Side-chain replacements in a minibinder for a bacterial effector binding domain

The starting design was a helical minibinder of 72 residues, set against the effector binding domain of a bacterial transcription activator from Actinomycetes. Every structure and binding outcome here was computed rather than measured.

Target sequence: MTDSVLNGSPDRIRREDVAVMERTGRDELSEMQALWAGFEDLVGLRGRKMYARADEREGTYTVCTPVKPEDDPAGLGLRVGTLPGGWYLRGRLVGEPPGLYGRIAPGFDELMAVAEPDEARPLVEFYRRYDQVELWLPIRE

Starting design: MREFSPEVQEEFDKVKKLVREKESIAIRPAFFIATEEAQELSDERAAELFRVEIDALENGEDPLKAIERFLQ

Helix 2 supplied most of the interface. Binder I25 lay against target W36, M50 and Y127, while binder residues 24 to 26 made hydrogen bonds to target E40 and Q33. Binder R28, P29, F31, F32 and T35 covered the patch around target P97, P98 and Y101. From helix 1, binder K16 and R20 formed salt bridges with target E96. Each variant was built on the current lead, initially this design.

1. R28A and F32Y changed two helix 2 residues. The arginine had touched target P97, Y101 and Y130, and the phenylalanine target P98, Y101 and G102. What the pair produced was weaker predicted binding, and it was dropped. No reliable bound arrangement emerged. Losing the long arginine may have mattered, but the two effects could not be separated.

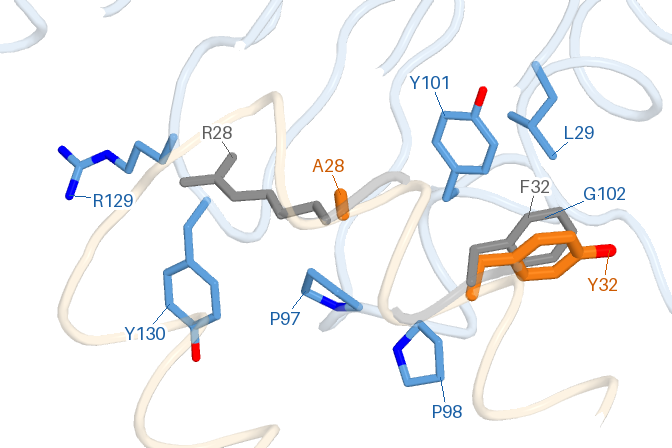
Binder R28A and F32Y are shown with old side chains in gray, new ones in orange and target residues, including P97, P98, Y101 and Y130, in blue. Throughout, dashed lines are the polar contacts of just the one model drawn; the discussion ignores those that don't recur across predictions.

2. R28V and F32S replaced the same two neighbours of target Y101. They made modelled binding weaker, so the starting design stayed. The binder could not be placed with confidence, perhaps because valine and serine were too small to cover the target's proline and tyrosine rings.

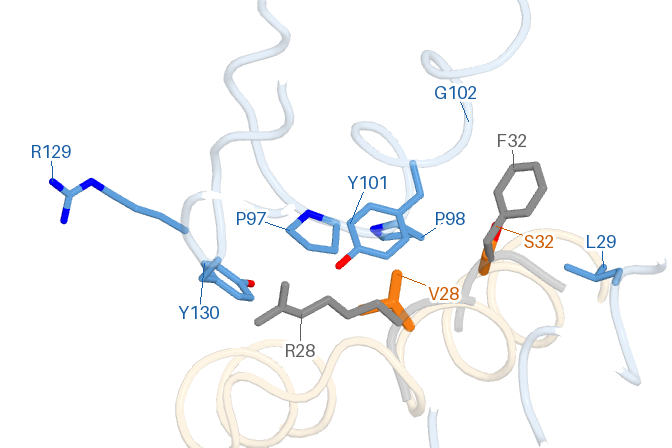
Binder R28V and F32S are shown with target P97, P98, Y101 and Y130.

3. A26G accompanied R28A, which again shortened the arginine beside target Y130. Binder A26 had rested on target W36 and A37, its backbone bonded to target Q33 and E40. The prediction was that binding would be severely compromised, and neither was kept. The model gave no dependable placement. Glycine lacks alanine's methyl group and may also have loosened the start of helix 2.

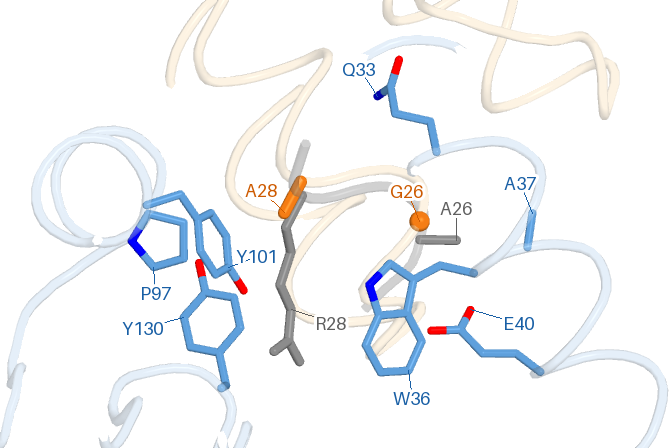
Binder A26G and R28A appear with target W36, A37, Y101 and Y130.

4. I27D was paired with F32Y. Binder I27 had no lasting target contact, while F32 lay on target P98, Y101 and G102. The pair made a tighter binder in the prediction, and this variant became the current lead. Binder D27 formed a hydrogen bond to target Q33, which binder A26 now also touched, and Y32 kept the old ring's contacts. The added bond was a plausible cause, although neither replacement was tested alone.

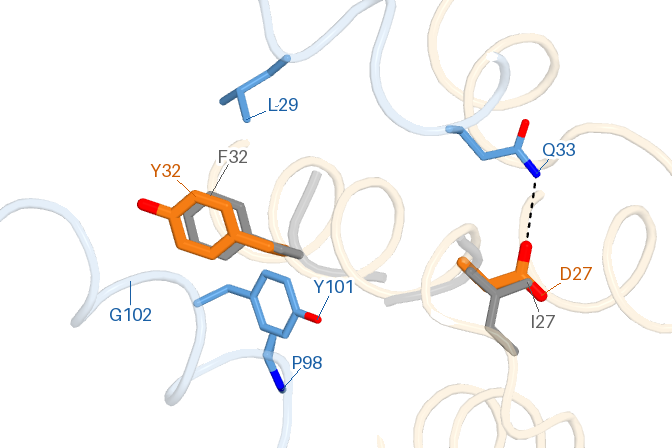
Binder I27D and F32Y appear with target Q33, P98, Y101 and G102.

5. R28A alone trimmed the side chain that spanned target P97, Y101 and Y130. What it produced was weaker computed binding, and it was set aside. Alanine reached only target P97, and a new contact there from binder V19 did not make up the loss. Arginine's length probably helped it cover the two tyrosines.

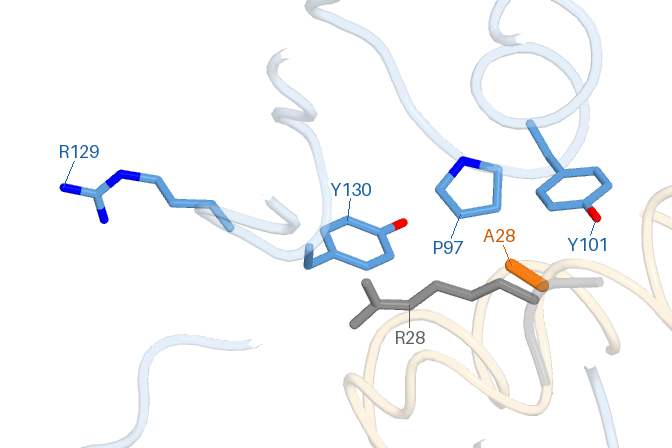
Binder R28A is shown beside target P97, Y101, R129 and Y130.

6. R28A, at that same patch, was combined with E53M, a helix 3 position without steady target contact. Together they made predicted binding much weaker, and the current lead stood. Binder A28 touched target P97 and Y101 but not Y130, and M53 found no stable partner. Target Q33 gained binder P29 as a neighbour and lost A26. These shifts did not explain the size of the drop.

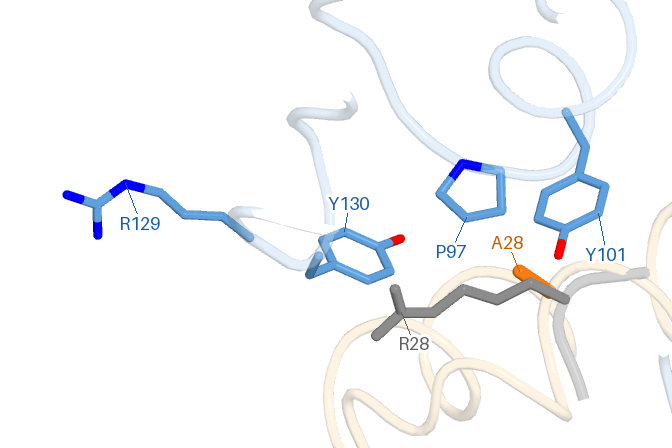
Binder R28A appears among target P97, Y101, R129 and Y130.

7. V19M and I33M introduced two methionines. Binder V19 had only grazed target Y130, and I33 had leaned on target L29. The model indicated that binding would be compromised, so both were discarded. Yet binder M19 reached target P97 and Y130, M33 retained target L29, and binder R20, E23 and R28 gained interactions with target Y130. Binder A26 lost its packing on target Q33, but the contacts offered no clear explanation.

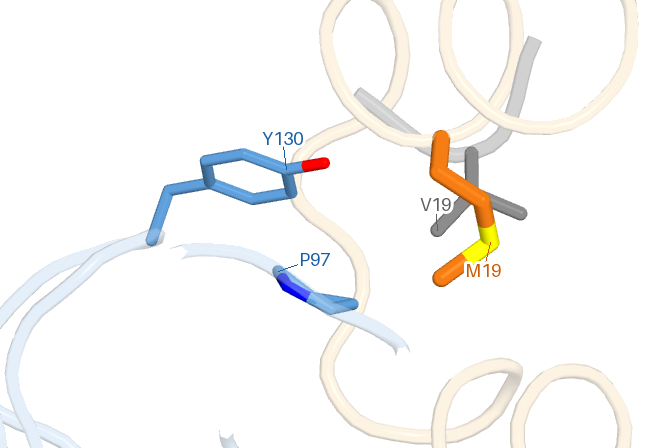
Binder V19M is shown with target P97 and Y130.

8. R28E reversed the charge of the residue lying across target P97, Y101 and Y130. It gave a much looser predicted binder than the current lead and was not kept. Glutamate held the first two contacts but lost target Y130. Since alanine alone had cost less, negative charge was probably unwelcome here, perhaps because target E96 lay nearby.

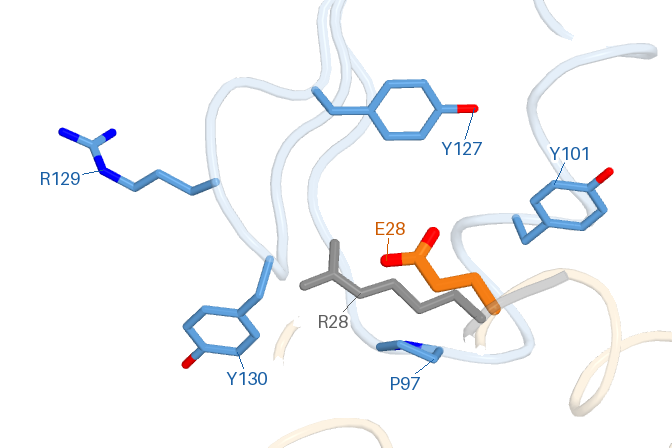
Binder R28E is shown with target P97, Y101, Y127, R129 and Y130.

9. R20E and I33Q replaced residues that touched target Y130 and L29, respectively. What they produced was far weaker predicted binding, and both were dropped. No trustworthy complex emerged. Glutamate may have repelled target E96, the arginine's partner in the starting design, and polar glutamine may have suited the target leucine poorly.

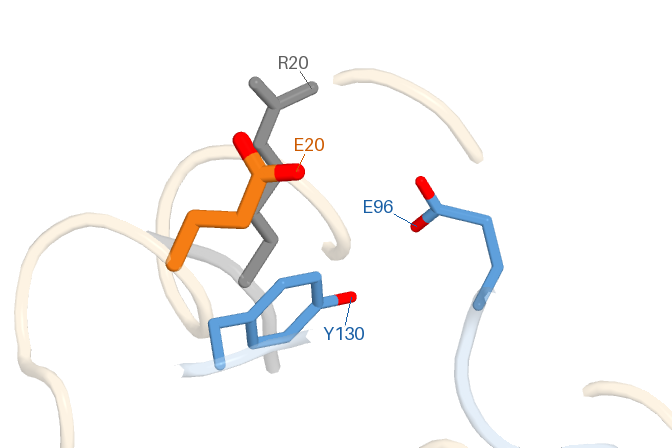
Binder R20E appears with target E96 and Y130.

10. E36L changed a helix 2 residue with no regular target partner. It made computed binding essentially no different, and the current lead stayed. Leucine did not engage the target either, suggesting that this position lay outside the interface.

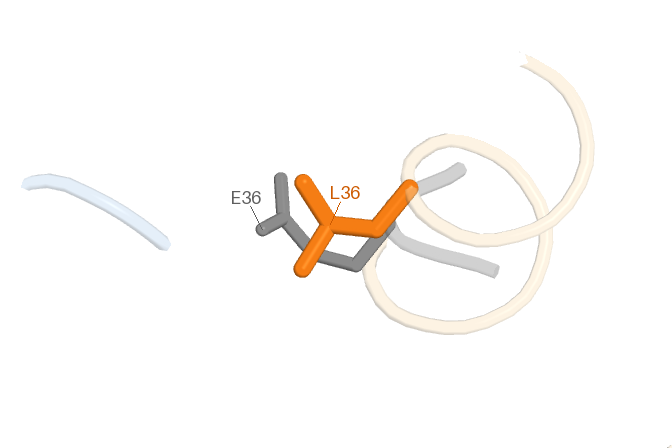
Binder E36L is shown with no target residue close enough to draw.

11. F31W enlarged the ring on target P97 and P98, while I33V shortened the side chain on target L29. Binding was predicted to be compromised, and the pair was not retained. Tryptophan kept both prolines, but valine scarcely reached the leucine. Binder R28 gained a hydrogen bond to target Y101 but left P97, and binder K16 and A26 lost some packing. Either the larger ring or the shorter branch could have disturbed the fit.

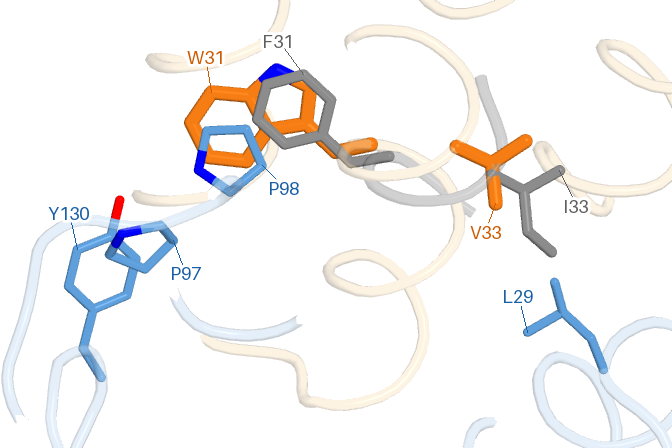
Binder F31W and I33V appear with target L29, P97, P98 and Y130.

12. L64I altered the helix 4 residue resting on target S30 and Q33. It left the modelled binder neither appreciably tighter nor looser, so leucine stayed. Isoleucine made the same contacts, suggesting that this site accepted either shape.

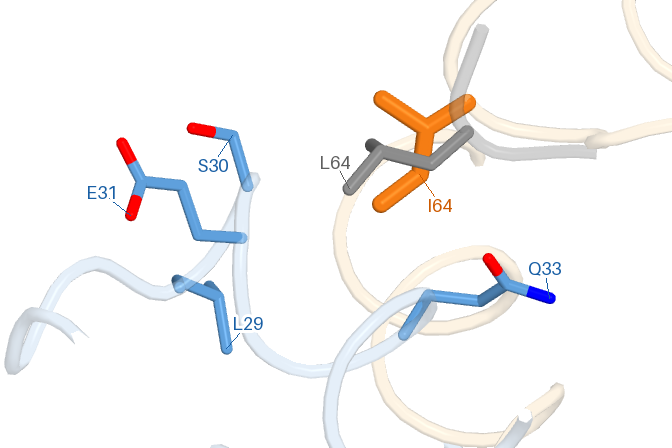
Binder L64I is shown with target L29, S30, E31 and Q33.

13. P29I replaced a helix 2 proline that touched only target Y101. What it produced was much tighter predicted binding, and the variant became the current lead. Binder I29 contacted target L29, Q33, W36 and Y101. Target Q33 also gained packing from binder A30 and a hydrogen bond from binder D62, while losing packing from A26. Isoleucine probably filled a largely hydrophobic hollow, and restoring a backbone NH may have helped the helix.

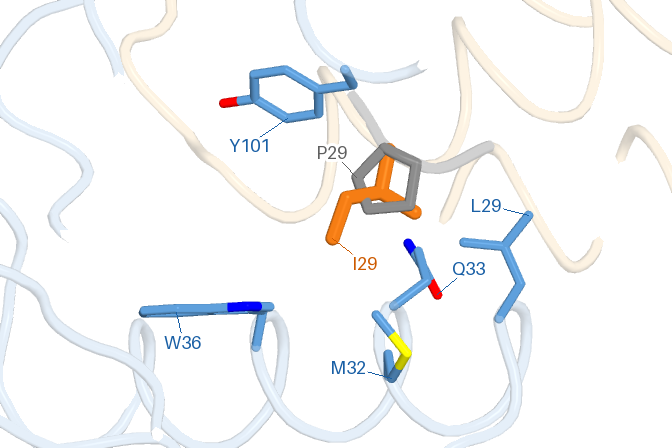
Binder P29I appears among target L29, M32, Q33, W36 and Y101.

14. A26M and T35M lengthened the alanine on target W36 and A37 and the threonine on target P98. They made predicted binding weaker and were dropped. Both methionines kept those neighbours, but binder residue 26 lost its backbone hydrogen bond to target E40. Extra bulk may have pushed the start of the helix out of position.

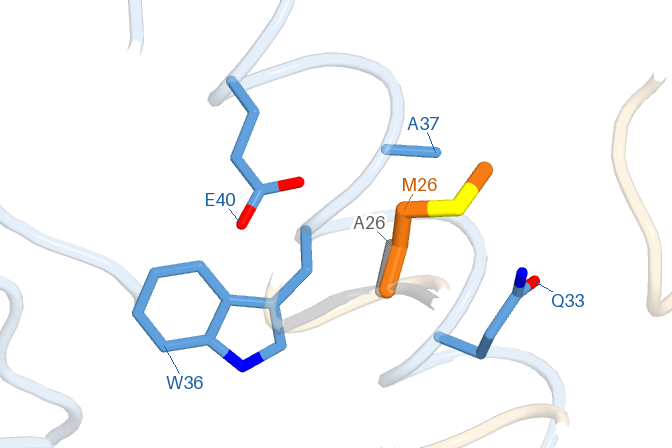
Binder A26M is shown with target Q33, W36, A37 and E40.

15. I25V shortened the residue on target W36, M50 and Y127, and Y32F removed the hydroxyl from the ring on target L29, P98, Y101 and G102. The prediction was that binding would be largely untouched, so the current lead remained. Valine lost target M50 but kept its backbone bond to target E40, and phenylalanine preserved the ring's contacts. The hydroxyl thus seemed dispensable, which pointed tentatively to I27D in variant 4.

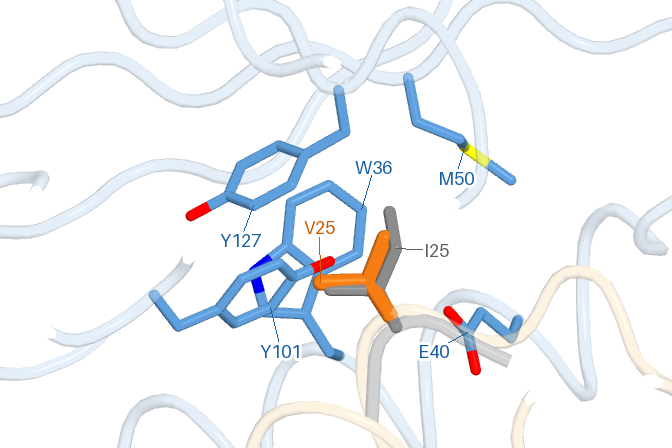
Binder I25V appears with target W36, E40, M50 and Y127.

16. A26K replaced the alanine on target W36 and A37, and I29T the isoleucine among target L29, Q33, W36 and Y101. They made a looser predicted binder than the current lead and were not kept. Lysine, like methionine, lost the backbone bond to target E40, while threonine touched only target Q33. Crowding at the first position and lost hydrophobic packing at the second could both have contributed.

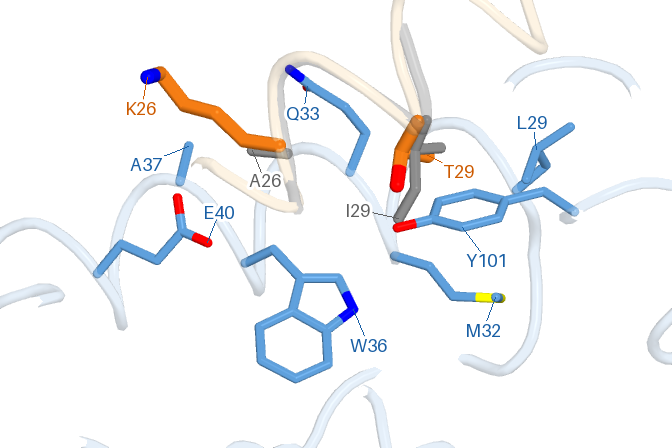
Binder A26K and I29T are shown with target L29, Q33, W36, E40 and Y101.

The best design was variant 13, which carried I27D, P29I and F32Y. Its interface was modelled with confidence, and its predicted binding was far stronger than that of the starting design.

Final design: MREFSPEVQEEFDKVKKLVREKESIADRIAFYIATEEAQELSDERAAELFRVEIDALENGEDPLKAIERFLQ

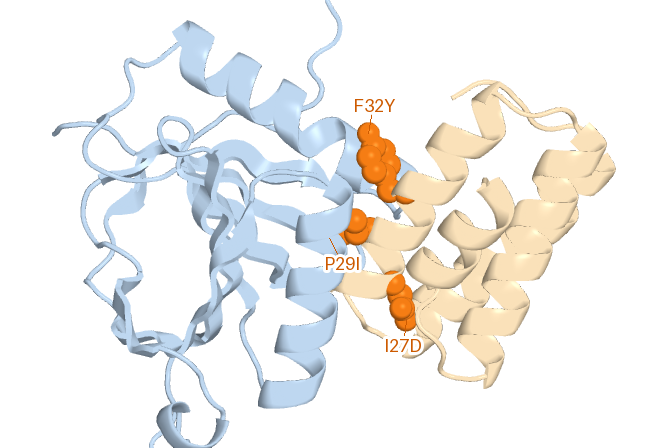
The whole final complex is shown with the target in pale blue, the binder in pale orange and the side chains from I27D, P29I and F32Y as orange spheres.

Against this target, the predictions most clearly favored a branched hydrophobic residue, isoleucine, at binder position 29, between target L29, W36 and Y101. They also favored arginine at binder 28 across target P97, Y101 and Y130. Paired replacements gave less certain support to a small alanine at binder 26, with its backbone bonded to target E40, and aspartate at binder 27 facing target Q33. The best designs kept isoleucine or valine at binder 25, phenylalanine at 31, phenylalanine or tyrosine at 32 and isoleucine at 33, with basic residues at 16 and 20 near target E96.

The predictions disfavored short or acidic side chains at binder 28. Variants with glycine or long side chains at binder 26, threonine at 29, serine at 32 or glutamate at 20 also fared poorly, though always alongside another replacement. Extra contacts around target Y130 were no guarantee of better predicted binding.